# Nanobody mutants modelled against a DUF982 domain-containing protein

The target is a DUF982 domain-containing protein from the Rhizobium/Agrobacterium group.

Target sequence: MTDEKPWKRPLTIAIGSVKYVVKSARDAAWLLADKWPVLTGDAFVRALKACAAVMEGKRGGGHARQALIAAARDANLQIEG

Starting nanobody (VHH), numbered sequentially along the chain: DVQLVESGGGLVQPGGSLRLSCAASGRTSSIVTMGWFRQAPGKEREFVVAILGDVAFSDAVSLEGRFTISRDNAKNTVYLQINSLRPEDTAVYYCASRPRGTGGDILPPESYNYWGQGTLVTVSS

Predicted complex (target, then binder):
């Protein structure tokens, strides 16, 4: 059972023709592992680690949100929110 | 076209530890998510822990951090380290996987395409 709360401001990230709504570090970890256009690189790895840190209670949810934004920018993905 | 084989189950005493192994073979290059589930007698199969890429994910406040997943990519093997074993941990433990692109939550067993045969862990009372 996780106590992770949804982000107050969800992100929408376009990957291919699909827009994904990301509401938490758990959602972000899924998107990174499942749909991300690259599976290597510093920004990608940092985003996964940030998600794990939030899910373990070591960081606040904004940490993962910020890292996901950085990974999306590195991958040239459109971000809303 | 992916085969999963669990090993490492057995009879242990309370407070003991076990390491379960799950060896993957076949078309393993598409697998990003591997997980462990367990099913105690009379209960539904429940999520224990998963690894997404190289990052462990656990919904395990109720498991009190006693369950740790790790991955050896060179051997295509995932491990479940179980510490401080209790009688209520007695169950058949299943390894499961799903290919990249499946999407959705990792908690439901229905989200996994490939399953091992299970390995029985018995903790004496």
């Amino acid at each position: 059972m996780t106590d992770e709360k949804p982000w107050k401001r969800p992100l929408t990230i376009a990957i291919g023709s699909v827009k994904y709504v990301v509401k938490s570090a758990r959602d972000a970890a899924w998107l990174l592992a499942d749909k991300w256009p690259v599976l290597t690189g510093d920004a990608f790895v940092r985003a996964l680690k940030a998600c794990a840190a939030v899910m373990e209670g070591k960081r606040g949810g904004g940490h993962a949100r910020q890292a996901l934004i950085a990974a999306a920018r590195d991958a040239n993905l459109q971000i809303e929110g | 076209d992916v085969q999963l084989v669990e090993s490492g189950g057995g009879l242990v005493q309370p407070g003991g530890s076990l390491r379960l192994s799950c060896a993957a073979s076949g078309r393993t290059s598409s697998i990003v998510t591997m997980g462990w589930f367990r099913q105690a007698p009379g209960k539904e199969r429940e999520f224990v822990v998963a690894i997404l890429g190289d990052v462990a994910f656990s919904d395990a406040v109720s498991l009190e951090g006693r369950f740790t997943i790790s991955r050896d990519n060179a051997k295509n093997t995932v491990y479940l380290q179980i510490n401080s074993l209790r009688p209520e941990d007695t169950a058949v433990y299943y390894c499961a996987s799903r290919p990249r692109g499946t999407g959705g939550d990792i908690l439901p067993p229905e989200s996994y395409n490939y399953w091992g045969q299970g390995t029985l862990v018995t903790v004496s009372s």

All structures and effects on binding described here are computed predictions, not laboratory measurements.

Mutant 1. The nanobody's CDR1 changes from V to P at position 32, where the valine only grazes target A33. Predicted binding is stronger than for the starting design, and this mutant becomes the parent. The proline makes no steady target contact, but nanobody L52 now reaches target L48, and nanobody R100 trades packing against target D34 for a hydrogen bond to the A33 backbone. Proline may act indirectly, by restricting the loop's shape.

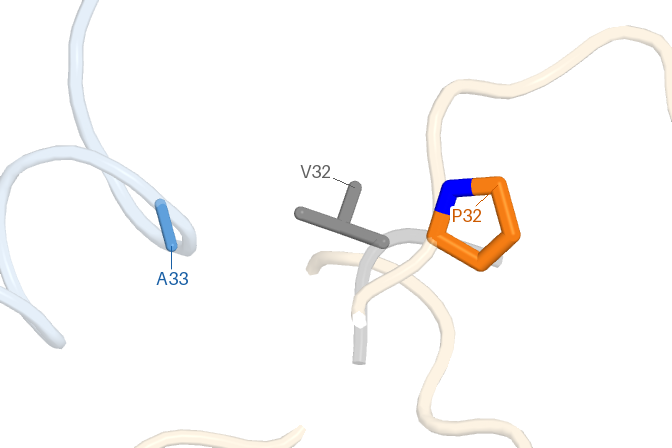
V to P at position 32 beside target A33, with the old side chain in gray, the new one in orange and target residues in blue. Here and below, any dashes link polar atoms that lie close in one sampled model; the description keeps to bonds found in a majority of the models.

Mutant 2. The mutation is L to M at position 52, in CDR2, whose leucine rests against target A33 and L48. The mutant scores below the parent, which is kept. No reliable binding pose emerges. Both residues are hydrophobic, so the compact, branched leucine may simply fit better than a flexible methionine.

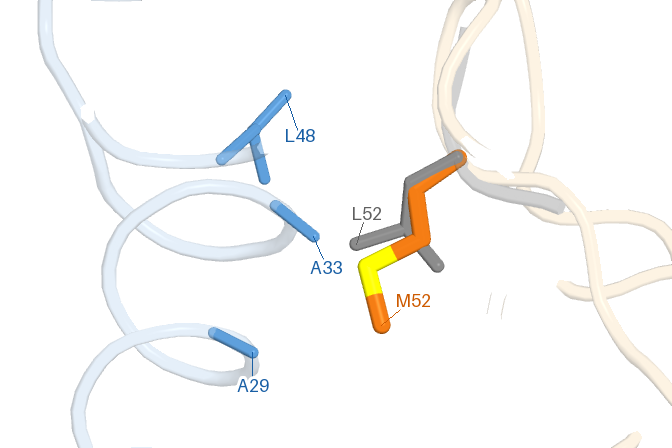
L to M at position 52, with target A29, A33 and L48.

Mutant 3. CDR3 changes from D to M at position 105. The aspartate lies against target R26 and forms a salt bridge with it. Predicted binding is much weaker, and the parent stays. The complex cannot be modelled with confidence, plausibly because a neutral methionine leaves the arginine without its charge partner.

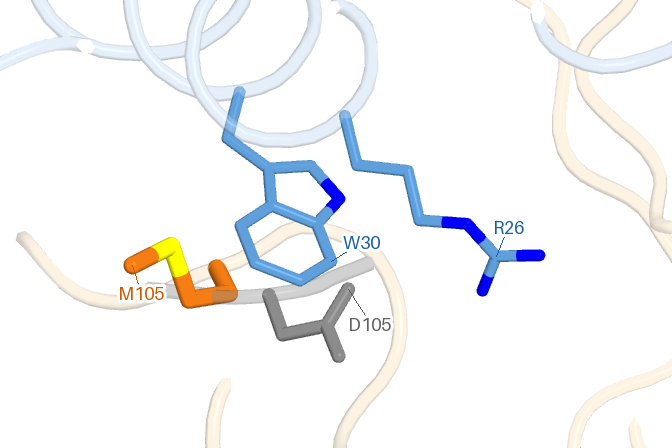
D to M at position 105, with target R26 and W30.

Mutant 4. This mutant carries G to K at position 53, a CDR2 site with no steady target contact. It scores above the parent and replaces it. The lysine packs against target F44 and L48 and hydrogen-bonds to the backbone of target L39. Nanobody R100 regains target D34 and nanobody L107 meets target M55, while nanobody F57 loses target A29. Lysine's long hydrocarbon stem probably covers a hydrophobic patch that glycine cannot reach.

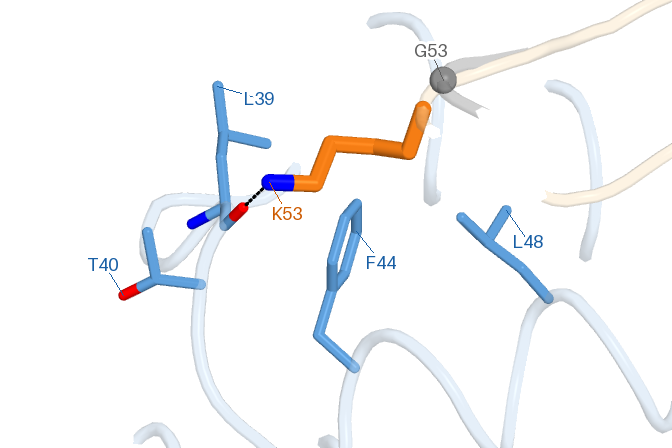
G to K at position 53, with target L39, T40, F44 and L48.

Mutant 5. The mutation is S to Y at position 58, in CDR2, where serine hydrogen-bonds to target E56 through both backbone and side chain. Predicted binding is essentially unchanged, so the parent is retained. The tyrosine lies against E56 instead, and nanobody F47 loses contact with target M1. The added packing appears to roughly offset what is lost.

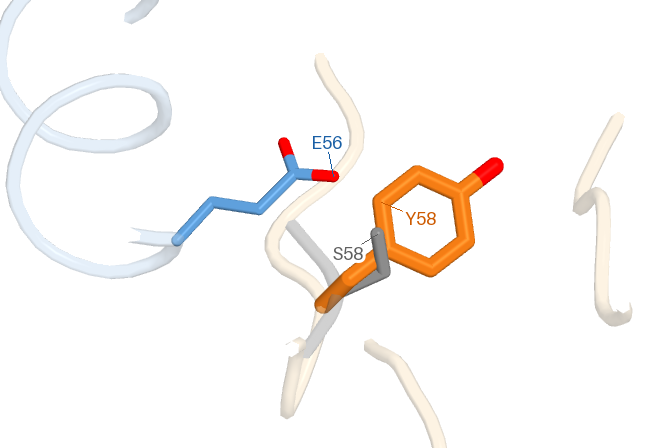
S to Y at position 58, with target E56.

Mutant 6. CDR3 changes from G to L at position 104, where the glycine lightly brushes target W30 and D34. The mutant scores below the parent and is set aside. Its leucine makes a backbone hydrogen bond to W30, so the contacts do not explain the decline. This glycine-rich stretch may need a backbone shape that is harder to adopt with a side chain.

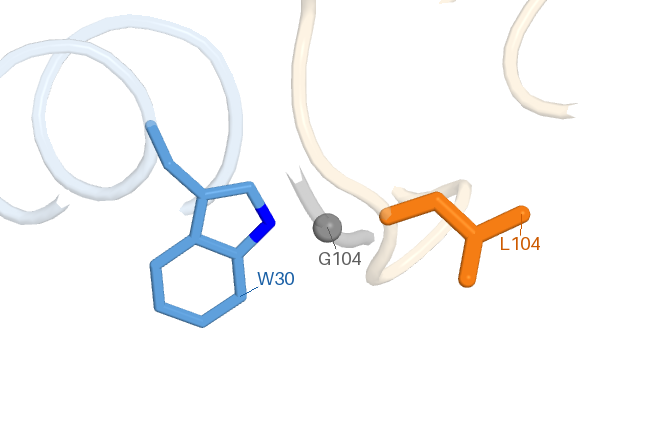
G to L at position 104, with target W30.

Mutant 7. Here the mutation is F to K at position 57. This CDR2 phenylalanine sits against L48, C51, A52 and M55, along one helix of the target. Predicted binding is far weaker, and the mutation is dropped. The model finds no dependable pose. Lysine probably cannot replace the ring's broad hydrophobic surface, and it brings a charge into a nonpolar site.

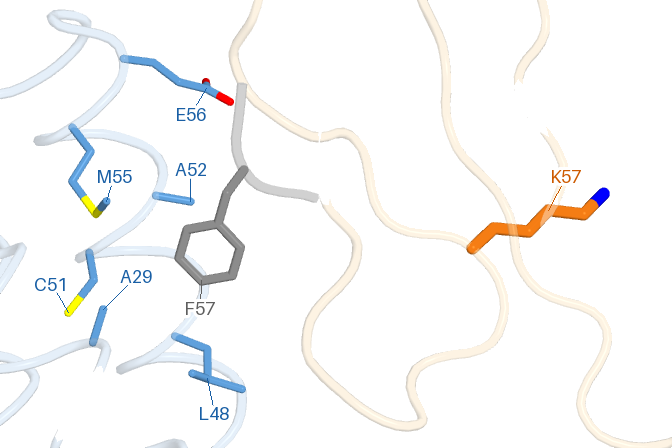
F to K at position 57, with the mutant laid onto the parent's pose and target A29, L48, C51, A52, M55 and E56 drawn.

Mutant 8. This mutant combines V to M at position 55, in CDR2, with D to E at position 105, in CDR3. The valine contacts target L48 and K49, and the aspartate forms the salt bridge with target R26. It scores far below the parent, and neither mutation is kept. Its pose is uncertain. Both mutations lengthen a side chain while preserving its character, which suggests sensitivity to size at one or both sites.

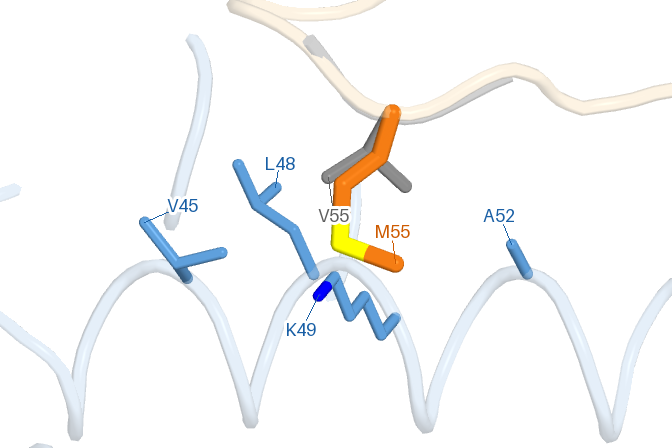
V to M at position 55, with the mutant laid onto the parent's pose and target V45, L48, K49 and A52 drawn.

Mutant 9. The mutation is G to R at position 103, in CDR3, where the glycine backbone hydrogen-bonds to target D34. Predicted binding is weaker, leaving the parent in place. The hydrogen bond disappears, the arginine only skims target W30, and nanobody F57 loses target C51. A positive charge might seem suited to D34, but the loop apparently engages this acid better through its backbone.

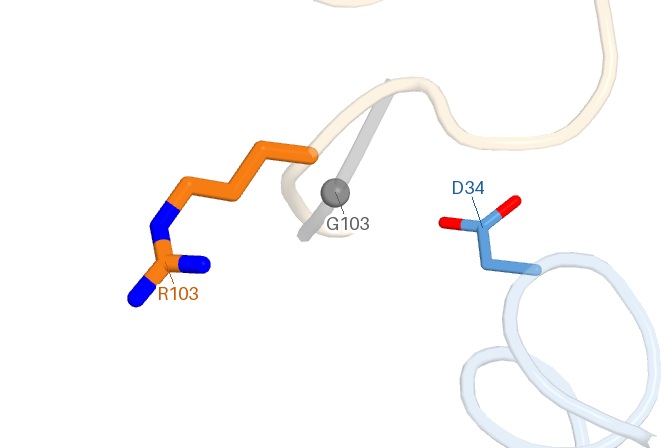
G to R at position 103, with target D34.

Mutant 10. CDR2 changes from K to Y at position 53. The lysine contacts target F44 and L48 and hydrogen-bonds to the backbone of target L39. This mutant scores above the parent and succeeds it. The tyrosine packs against target A33, L39, F44 and L48 and hydrogen-bonds to the A33 backbone. Nanobody L52 and F57 both gain target A29, although nanobody I31, G101 and L107 lose contacts. The ring likely fills the hydrophobic patch more fully than lysine while still offering a polar tip.

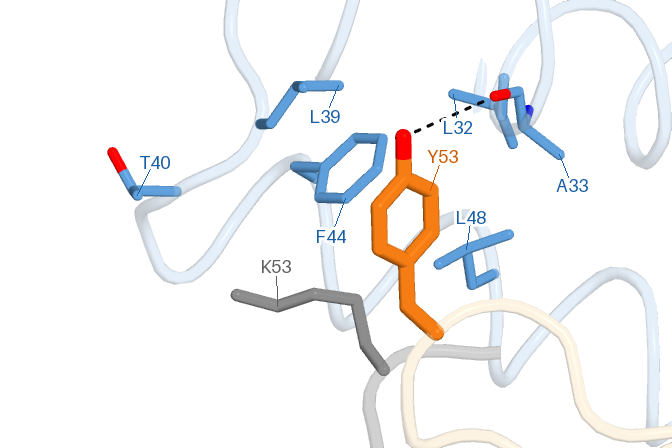
K to Y at position 53, with target L32, A33, L39, T40, F44 and L48.

Mutant 11. The mutation is L to G at position 107, a CDR3 leucine that touches target M1 in the current parent. Predicted binding is much weaker, and the leucine is retained. Glycine makes only glancing contact with target R26. CDR3 gains contacts with target W30, D34 and K35, but nanobody L52 loses target L48 and nanobody Y53 loses its hydrogen bond to target A33. The leucine may therefore support the loop arrangement as well as touching the target.

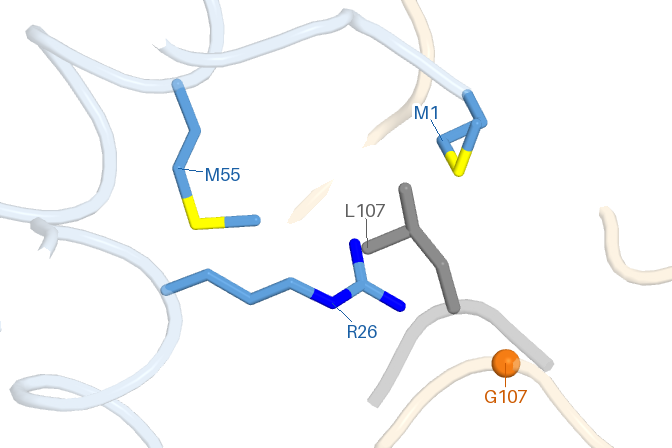
L to G at position 107, with target M1, R26 and M55.

Mutant 12. This mutant pairs S to D at position 30, in CDR1, with S to Y at position 58. The first serine has no steady target contact, and the second hydrogen-bonds to target E56. Predicted binding is stronger, and both mutations pass into the new parent. Nanobody D30 still makes no steady contact, Y58 rests against E56, and nanobody F47 and L107 both gain target M55. The tyrosine alone was neutral in an earlier parent, so the gain could come from the aspartate, the combination or the changed background.

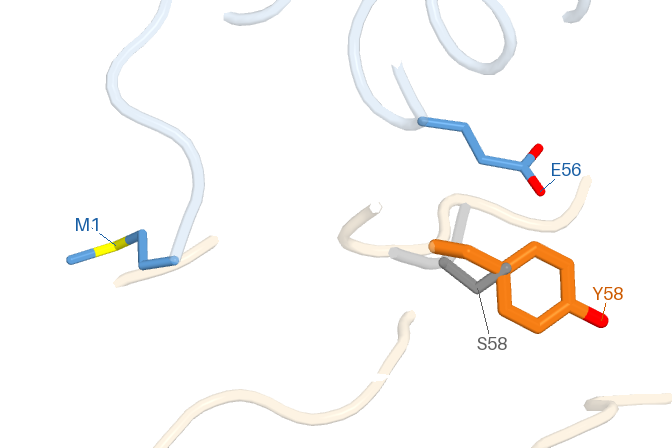
S to Y at position 58, with target M1 and E56.

Mutant 13. CDR3 changes from P to R at position 99, where the proline has only marginal contact with target D34. The mutant scores above the parent and is carried forward. The arginine's contact with D34 is just as marginal, so the contacts offer no explanation. Greater backbone freedom or longer-range attraction to the acid might contribute.

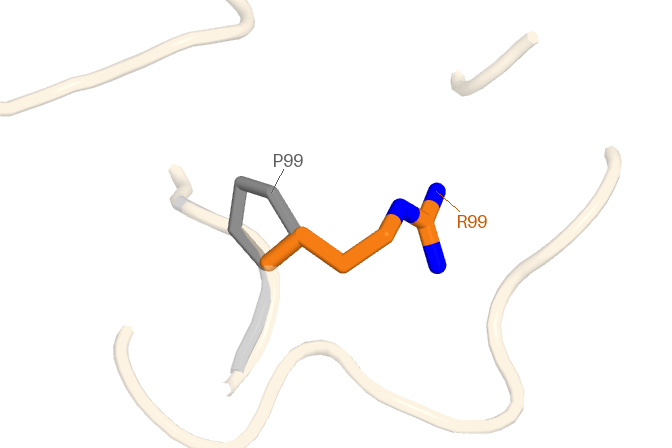
P to R at position 99, with no target residue close enough to be drawn.

Mutant 14. The mutation is R to Q at position 100. This CDR3 arginine lies against target D34 and L39 and hydrogen-bonds to the backbone of target W36. The mutant scores far below the parent and is discarded. The pose shifts, leaving glutamine just grazing target L39 and T40. Nanobody F47 and L52 lose target M55 and A29, respectively, and nanobody Y53 loses its hydrogen bond. Arginine's reach and charged hydrogen-bond donors probably anchor the whole arrangement.

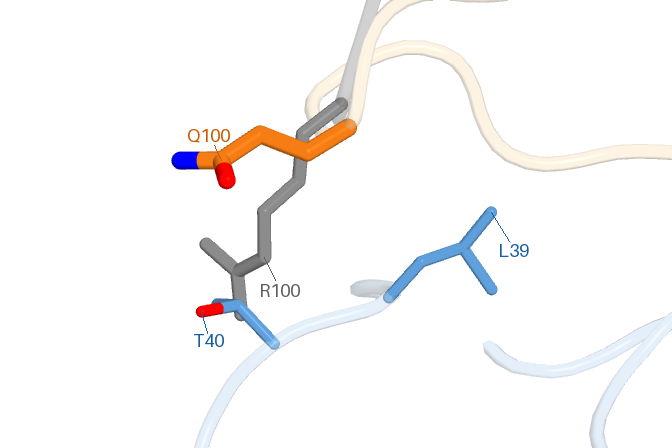
R to Q at position 100, with the parent laid onto the mutant's pose and target L39 and T40 drawn.

Mutant 15. The mutations are D to Q at position 59, in CDR2, and R to T at position 100. The aspartate contacts target M1 and hydrogen-bonds to target T2, while the arginine engages target D34, W36 and L39. Predicted binding is far weaker, and the parent stands. The nanobody adopts a different pose, in which the glutamine has no steady contact and the threonine scarcely reaches L39. Given mutant 14, losing the arginine could be enough, so the effect at position 59 remains unknown.

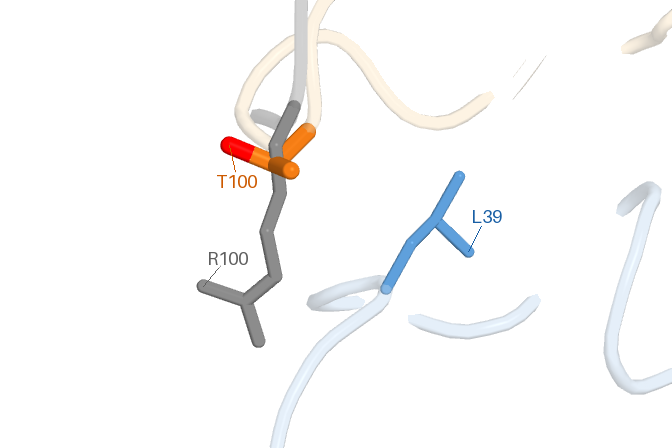
R to T at position 100, with the parent laid onto the mutant's pose and target L39 drawn.

Mutant 16. CDR2 receives L to M at position 52 and Y to K at position 53. The leucine contacts target A29, A33 and L48, and the tyrosine contacts target A33, L39, F44 and L48, with a hydrogen bond to the A33 backbone. The pair scores far below the parent and is not kept. Methionine packs against target L32, A33 and L48, but lysine only brushes target L39 and T40. Nanobody framework residues F47 and A60 lose target M55 and E56. Each new residue was the less favored option in an earlier comparison, so both probably contribute.

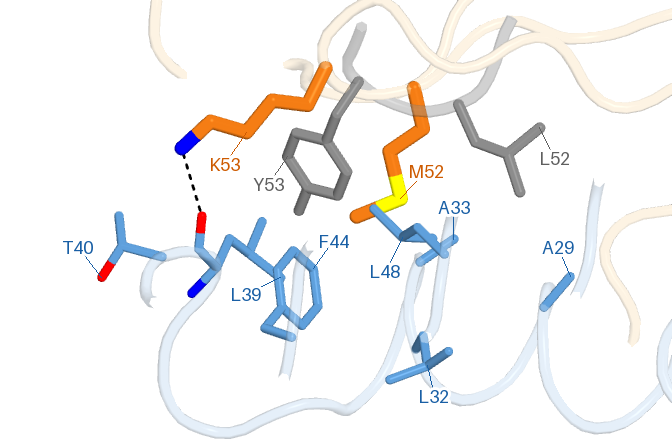
L to M at position 52 and Y to K at position 53, with target A29, L32, A33, L39, T40, F44 and L48.

Mutant 17. The mutation is G to E at position 104, where the glycine now only grazes target W30. Predicted binding is much weaker, and the parent is unchanged. Glutamate packs against W30, and the neighboring CDR3 backbone gains hydrogen bonds to target W30 and D34. However, nanobody L52 loses target A29 and L48, and nanobody F47 loses target M55. The local gains seem to come at the expense of the hydrophobic contacts, and repulsion from D34 may add to the cost.

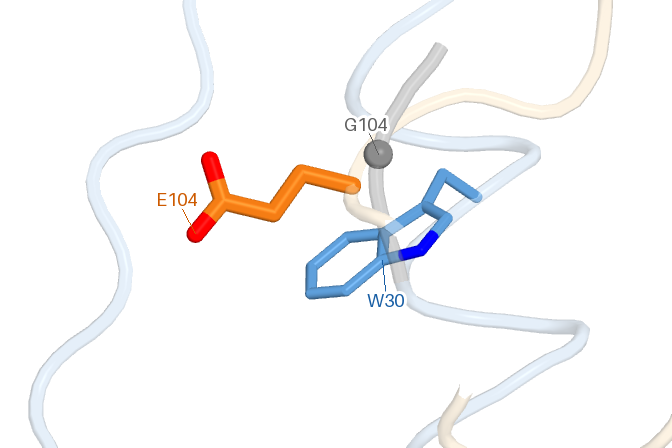
G to E at position 104, with target W30.

Mutant 18. The same glycine beside target W30 is mutated, G to N at position 104. The mutant scores below the parent, so glycine stays. Asparagine also packs against W30, and CDR3 gains contacts with target R26, W30 and D34, but nanobody F47 and L52 suffer the same losses as in mutant 17. With hydrophobic, acidic and neutral polar replacements all disfavored, the likely common cause is the loss of glycine's small size or flexibility.

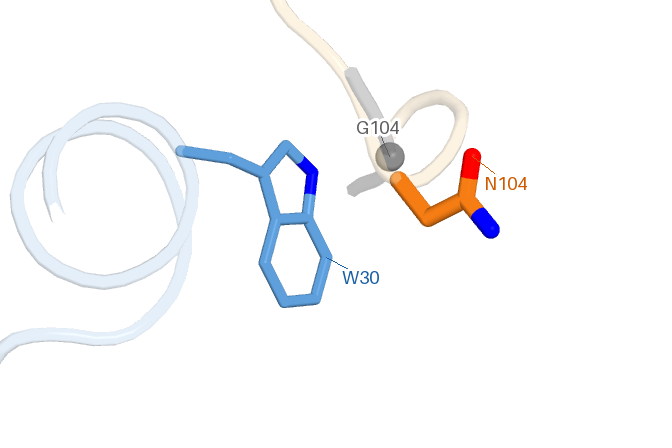
G to N at position 104, with target W30.

The best design overall is mutant 13, whose predicted binding is far stronger than that of the starting nanobody and whose interface is modelled with confidence. It carries S to D at position 30, V to P at position 32, G to Y at position 53, S to Y at position 58 and P to R at position 99.

Final nanobody sequence: DVQLVESGGGLVQPGGSLRLSCAASGRTSDIPTMGWFRQAPGKEREFVVAILYDVAFYDAVSLEGRFTISRDNAKNTVYLQINSLRPEDTAVYYCASRRRGTGGDILPPESYNYWGQGTLVTVSS

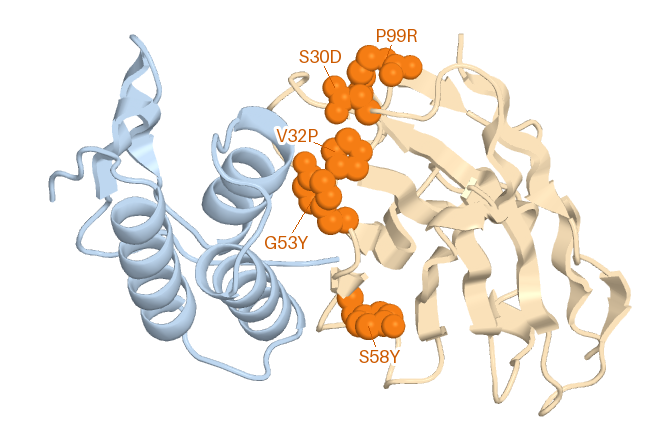
The whole final complex, with the target in pale blue, the nanobody in pale orange and the side chains that differ from the start as orange spheres.

The predictions favor a binder that covers the target's hydrophobic surface, formed by A29, A33, L39, F44, L48, C51, A52 and M55, with well-fitted CDR2 side chains. This means leucine at nanobody position 52, tyrosine at 53 for both packing and a hydrogen bond, and phenylalanine at 57. Nanobody V55, Y58 and D59 border this surface, though their individual importance is less certain.

In CDR3, the predictions favor arginine at position 100 against target D34, W36 and L39, aspartate at 105 opposite target R26, and leucine at 107 against target R26 and M55. Target D34 is further held by a salt bridge from nanobody R98 and by the backbone of nanobody G101 and G103. Proline at nanobody position 32 and arginine at 99 are favored despite making little or no target contact.

The models argue against methionine at nanobody position 52, lysine at 57, shortening the arginine at 100, removing the charge at 105, removing the side chain at 107, and replacing the glycines at 103 and 104. Extra CDR3 contacts do not improve predicted binding when they come with a loss of CDR2 packing.